The target is a glutaredoxin domain-containing protein from Treponema.

Target sequence: MKKQLFLFGSKLCPDCGPAKEYLERKGVKFRYFDITEDLGYLKFLLKYRDERAEFDQLKKEGKIGIPCLMVGDGEEFVFDIEEADLSKWS

Starting nanobody, numbered sequentially along the chain: QLQLVESGGGLVQAGGSMRLSCAASGFISLYVIGWHRQAPGKQRELVAKIFGTSTYYDDSVKGRFTISRDNTKNTVYLQMNSLKVEDTAVYYCAASHVLSHSTRLYWGQGTQVTVSS

A model of the two together, with the target as the first chain:
């Protein structure tokens, strides 16, 4: 069964555009949430960021942590999107 | 890509003052901007950083150095007072984007500060 993919990003983040374009070039289907355009999208990301260990180092560094690709309801998080093996989702 | 250019370095006597400037090619409001220094034969070390109203100073410079920003000029400053010979180093401006997960720092080319006794 295919899991929904969510890309959290922002037009203000220089790494987010390249990651989004990479996913599109690889044929990966995802929903894009710009967290700086809608506070609901930001709060959705924070639901996971506040509690999940995958974000611990980012929080220590004072970073928001985007781009961030999330599988389903937090089954997996991918940050280095352009370096990831995306074959199972393309 | 964010570009950073440092200026204001030079020769100064111990006890003197100097102000360094870091001019940026993009909006600095979304970056943590810091000054690092590298003395001969030593590793580059963080001296001070600023984001919004938050500042940090290394213990070796507290009370002597002040970091500030001017958003209208897209520039970050390091005011260095009561300079010591030990402050002699190449000073680098560095930036890290607050939103990005990346640990990448954008670095300037550096400016030499030499403190003579």
């Amino acid at each position: 069964m295919k899991k929904q993919l969510f890309l959290f990003g922002s037009k203000l983040c220089p790494d987010c555009g390249p990651a989004k374009e990479y996913l599109e070039r690889k044929g990966v289907k995802f929903r894009y949430f710009d967290i700086t355009e809608d506070l609901g999208y930001l709060k959705f990301l924070l639901k996971y960021r506040d509690e999940r260990a995958e974000f611990d180092q980012l929080k220590k560094e004072g970073k928001i942590g985007i781009p961030c690709l999330m599988v389903g309801d937090g089954e997996e998080f991918v940050f280095d999107i352009e370096e990831a093996d995306l074959s199972k989702w393309s | 890509q964010l570009q950073l250019v440092e200026s204001g370095g030079g020769l100064v006597q111990a006890g003197g003052s100097m102000r360094l400037s870091c001019a940026a090619s993009g909006f600095i409001s979304l970056y943590v901007i810091g000054w690092h220094r590298q003395a001969p034969g030593k590793q580059r070390e963080l001296v001070a950083k600023i984001f919004g109203t938050s500042t940090y100073y290394d213990d070796s410079v507290k009370g002597r150095f002040t970091i500030s920003r001017d958003n209208t000029k897209n520039t970050v400053y390091l005011q260095m007072n009561s300079l010591k010979v030990e402050d002699t180093a190449v000073y680098y401006c560095a930036a890290s984007h607050v939103l990005s997960h990346s640990t990448r720092l954008y670095w300037g080319q550096g400016t030499q500060v030499t403190v003579s006794s």

All structures and outcomes here were computed, and none was confirmed by experiment.

## Mutant 1: H97L+L99E

Both substitutions were in CDR3 of the starting nanobody, the first reference. Its His97 lay against target Pro14 and hydrogen-bonded to Leu12 and Lys63, while its Leu99 nestled among target Leu12, Cys13, Ile64 and Ile66. Upon H97L+L99E, the complex was predicted to form far less readily, and no reliable pose emerged. Burying a charge among hydrophobic residues was probably costly, though the two effects were not separated.

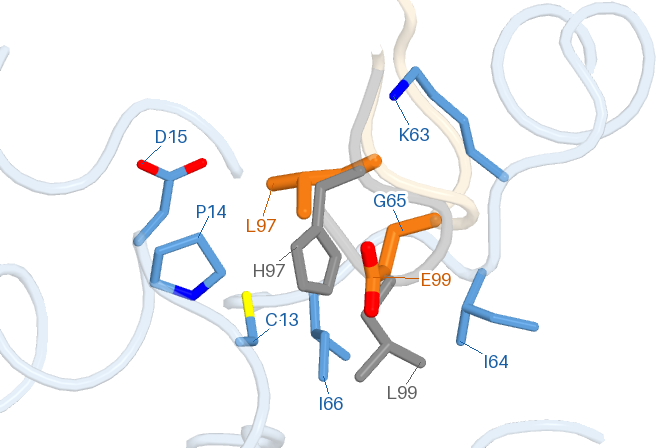
H97L+L99E laid onto the reference pose, with old side chains gray, new ones orange and target residues, including Pro14, Ile64 and Ile66, blue. Each close-up shows one of several predicted models, with close polar atoms joined by dashes; the text follows the consensus of the predictions, so the two can differ.

## Mutant 2: Y31R

Let's talk about Y31R, which replaced a CDR1 tyrosine that only grazed target Pro14. It badly hurt predicted binding, and the nanobody could not be placed with confidence. So slight a contact did not explain so large a loss.

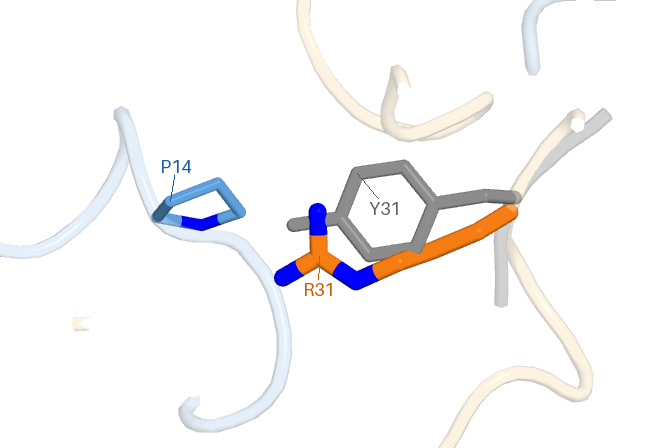
Y31R beside target Pro14.

## Mutant 3: H97F

H97F changed only the binder histidine that touched target Pro14 and hydrogen-bonded to the Leu12 backbone. The consequence was greatly weakened binding in the prediction, with no dependable pose. Phenylalanine offers a ring without polar atoms, which suggested that the histidine's hydrogen bond or smaller size mattered.

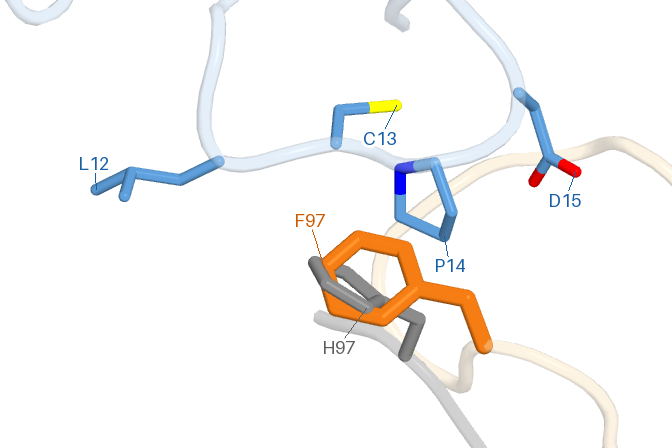
H97F with target Leu12, Cys13, Pro14 and Asp15.

## Mutant 4: S100E+R104T

This pair replaced two binder residues that engaged target Asp15, Ser100 through a hydrogen bond and Arg104 through a salt bridge. Upon substitution, the modelled complex formed far less readily, and its geometry was uncertain. Removing a positive charge and adding a negative one near an aspartate plausibly turned attraction into repulsion.

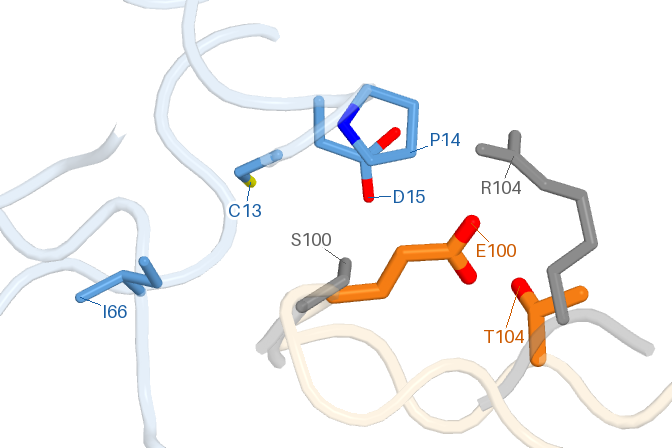
S100E+R104T with target Cys13, Pro14, Asp15 and Ile66.

## Mutant 5: H97M+T103K

Now consider H97M+T103K. Binder His97 had contacted target Leu12, Pro14 and Lys63, whereas binder Thr103 had scarcely reached target Glu61. The pair severely hurt predicted binding and left no trustworthy pose. The lysine may have contributed, but methionine, like leucine and phenylalanine, was a poor stand-in for histidine's side-chain hydrogen bond.

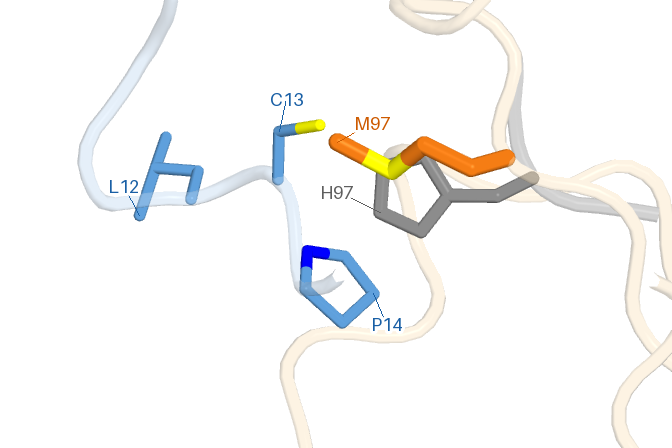
H97M beside target Leu12, Cys13 and Pro14.

## Mutant 6: S100E

Here S100E came alone, replacing the binder hydroxyl that bonded to target Asp15. The result was much weaker predicted binding, without a credible pose. Glutamate was therefore damaging even with binder Arg104 present, probably through its charge, its length or both.

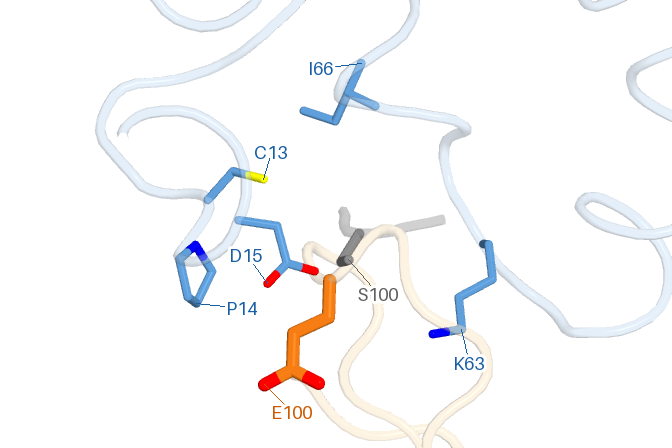
S100E with target residues including Asp15 and Lys63.

## Mutant 7: S96T+H101S

Binder Ser96 had hydrogen-bonded to target Lys63. Binder His101 had rested against target Leu58, Gly65, Pro67, Phe79 and Asp80, bonding to the Phe79 backbone. Upon S96T+H101S, the complex was predicted to form more readily, and this mutant became the reference.

The new Thr96 kept the bond to target Lys63. The new Ser101 retained the main-chain bond with target Ile66, touched Leu58, Gly65 and Phe79, and hydrogen-bonded to the backbone of Pro67 instead of Phe79. A small polar side chain may have fitted this recess more comfortably, although neither substitution was tested alone.

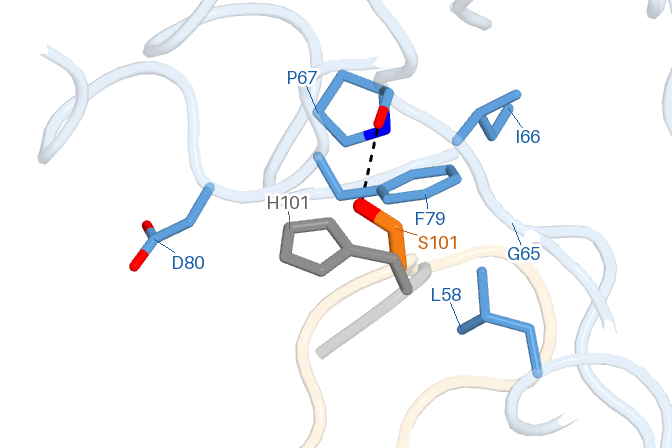
H101S among target Leu58, Gly65, Ile66, Pro67, Phe79 and Asp80.

## Mutant 8: S101Y+R104Y

Let's look at S101Y+R104Y. In the new reference, binder Ser101 bonded to the backbone of target Pro67, and binder Arg104 only brushed target Asp15. The pair sharply hurt predicted binding, and no convincing pose remained. With the arginine already marginal, crowding by tyrosine at 101 seemed the likelier cause.

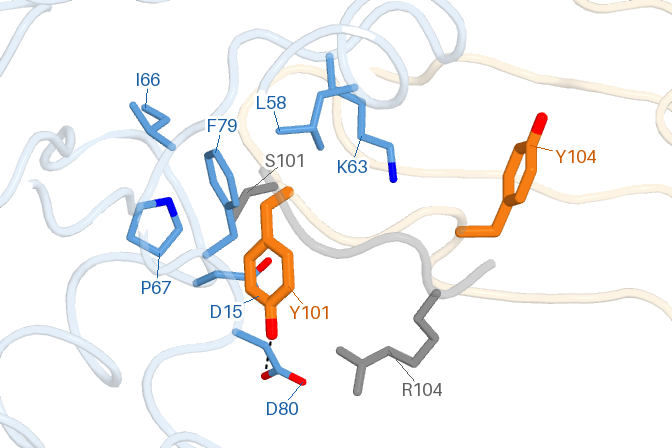
S101Y+R104Y with target residues including Asp15, Pro67 and Phe79.

## Mutant 9: T96S+T103Y

T96S+T103Y restored serine at binder position 96, which bonded to target Lys63, and enlarged a threonine that hardly touched target Glu61. The consequence was strengthened predicted binding, and both substitutions passed into the reference.

The restored Ser96 held the same hydrogen bond. The new Tyr103 spread across target Gln57, Leu58, Glu61 and Lys63 and hydrogen-bonded to the Leu58 backbone. A tyrosine can cover the nonpolar parts of long side chains while offering a hydroxyl, so this added surface was the likely source of the gain, though it was not isolated.

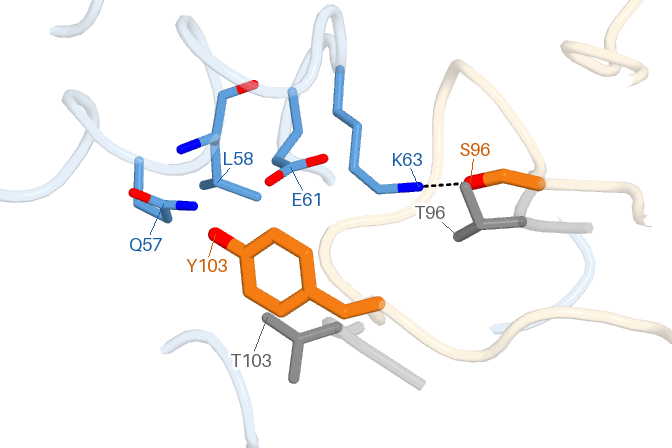
T96S+T103Y with target Gln57, Leu58, Glu61 and Lys63.

## Mutant 10: L99I+S102A

Binder Leu99 had filled the patch of target Leu12, Cys13, Ile64 and Ile66 while pairing its backbone with Gly65 and Ile66. Binder Ser102 had bonded through its backbone to target Lys63. Upon L99I+S102A, the modelled complex formed far less readily and had no reliable arrangement. Isoleucine branches closer to the main chain and may have disturbed the pairing, but losing the serine hydroxyl could also have altered the loop.

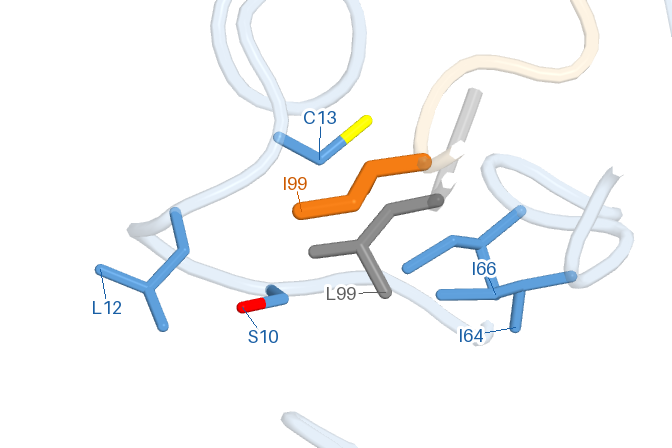
L99I among target Ser10, Leu12, Cys13, Ile64 and Ile66.

## Mutant 11: T53G+Y103S

Take T53G+Y103S next. Binder Thr53, in CDR2, had no persistent target contact, while binder Tyr103 covered the target helix around Leu58. The pair hurt predicted binding. Neither new residue held a steady contact, although binder Ser101 gained a hydrogen bond to the backbone of target Phe79. That apparently did not make up for the lost aromatic packing and any cost of the glycine.

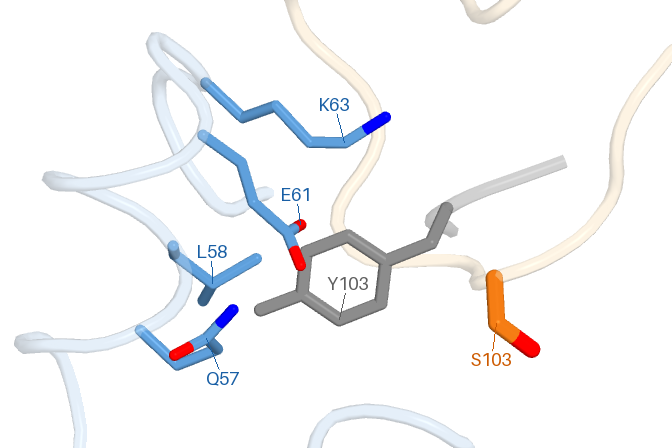
Y103S with target Gln57, Leu58, Glu61 and Lys63.

## Mutant 12: S101M

S101M replaced the binder serine tucked against target Leu58, Gly65, Ile66 and Phe79. The effect was greatly weakened predicted binding, with the pose left in doubt. Methionine is longer and lacks the hydroxyl that bonded to target Pro67. Since the fairly bulky histidine had been accommodated here, hydrogen bonding probably mattered alongside size.

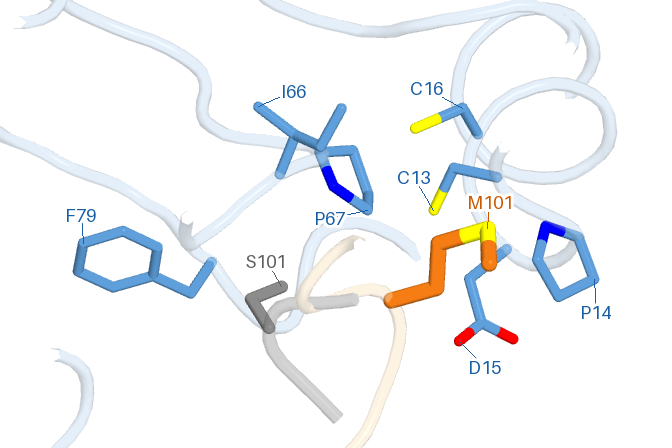
S101M laid onto the reference pose, with target residues including Ile66, Pro67 and Phe79.

## Mutant 13: S29L+S96T

Binder Ser29, in CDR1, had no lasting target contact, and binder Ser96 bonded to target Lys63. Upon S29L+S96T, the complex was predicted to form far less readily, with no clear placement. Threonine at 96 had been tolerated in mutant 7, so suspicion fell on the leucine or on the changed background. The contacts did not settle the question.

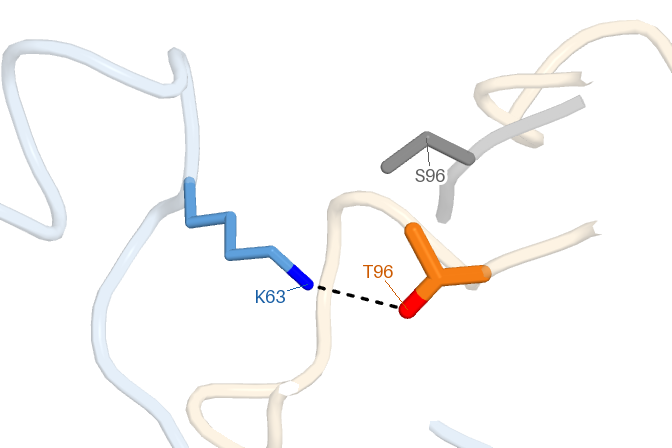
S96T beside target Lys63.

## Mutant 14: S100D

Let's turn to S100D, which put a short acidic side chain where the binder's serine had bonded to target Asp15. It badly hurt predicted binding and gave no dependable pose. With aspartate and glutamate each failing alone, repulsion from target Asp15 became a better explanation than length.

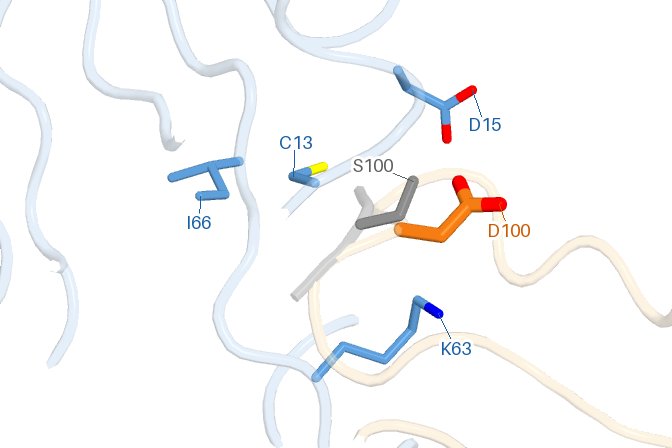
S100D laid onto the reference pose, with target Cys13, Asp15, Lys63 and Ile66.

## Mutant 15: S101Y+S102D

S101Y+S102D replaced adjacent binder serines, the first bonded to target Ile66 and Pro67 and the second to target Lys63. The consequence was far weaker predicted binding, and new contacts could not be assigned reliably. Tyrosine at 101 had now appeared in two poor mutants, consistent with crowding, though the aspartate may have added its own penalty.

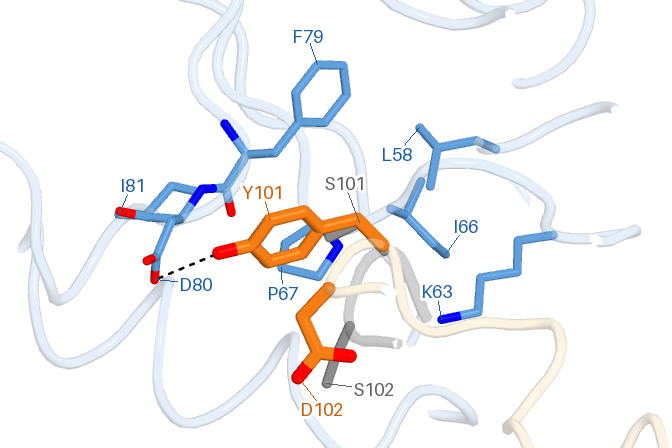
S101Y+S102D with target residues including Lys63, Ile66, Pro67 and Phe79.

## Mutant 16: V32T

V32T exchanged a CDR1 valine that made no steady target contact for a polar residue of similar shape. Upon this substitution, the modelled complex formed more readily, and the mutant became the reference. The threonine made no steady contact either, so the interface did not explain the gain. An indirect effect on the binder's loops was one possibility.

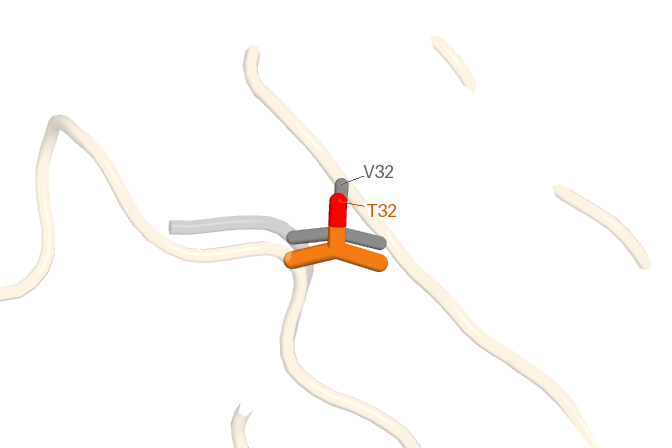
V32T, with no target residue near enough to be drawn.

## Mutant 17: T53G+Y103T

Let's talk about T53G+Y103T. Binder Thr53 had no regular partner on the target, whereas binder Tyr103 lay across target Gln57, Leu58, Glu61 and Lys63. The pair severely hurt predicted binding and left the pose uncertain. Losing the tyrosine probably contributed, but earlier references had docked with threonine at 103, so the glycine or the changed background may have shared the blame.

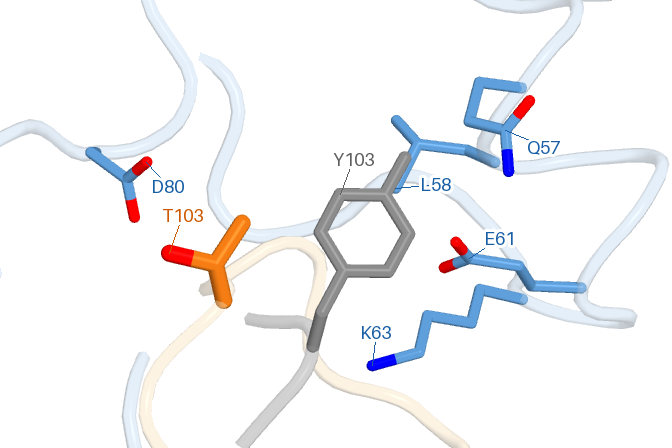
Y103T with target Gln57, Leu58, Glu61, Lys63 and Asp80.

## The resulting design and what the target favored

The best design was mutant 16, which carried V32T+H101S+T103Y relative to the start. It ranked far above the starting nanobody, although its interface was predicted with only moderate confidence.

Final sequence: QLQLVESGGGLVQAGGSMRLSCAASGFISLYTIGWHRQAPGKQRELVAKIFGTSTYYDDSVKGRFTISRDNTKNTVYLQMNSLKVEDTAVYYCAASHVLSSSYRLYWGQGTQVTVSS

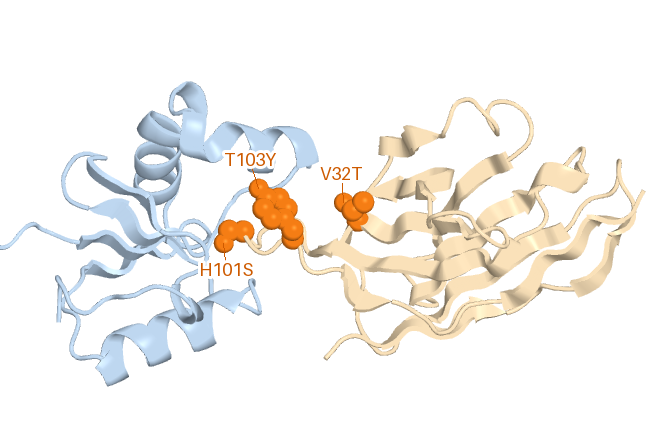
The whole final complex, with the target pale blue, the binder pale orange and the side chains changed by V32T+H101S+T103Y as orange spheres.

The predictions favored an interface carried by binder residues 96 to 103 in CDR3, with the binder's Leu30 also touching target Leu12. Much of it ran through the main chain: binder Val98, Leu99 and Ser101 paired with the backbone of target Ile64 to Ile66, while target Lys63 bonded to the loop's backbone and to binder Ser96.

For binder side chains, the predictions favored a small hydroxyl-bearing residue at 96, histidine at 97 against target Leu12 and Pro14, and leucine at 99 in the hydrophobic patch. They also favored serine at 100 beside target Asp15, a compact hydrogen-bonding residue such as serine at 101, and tyrosine at 103 over the target helix. Threonine at 32 helped without steady contact. The preferences at 96, 99 and 103 rested on paired substitutions and were less certain.

The clearest things to avoid, each predicted to be harmful alone, were an acidic residue at 100, phenylalanine at 97, methionine at 101 and arginine at 31. Paired substitutions also argued against other nonpolar residues at 97, glutamate or isoleucine at 99, tyrosine at 101 and a small side chain at 103.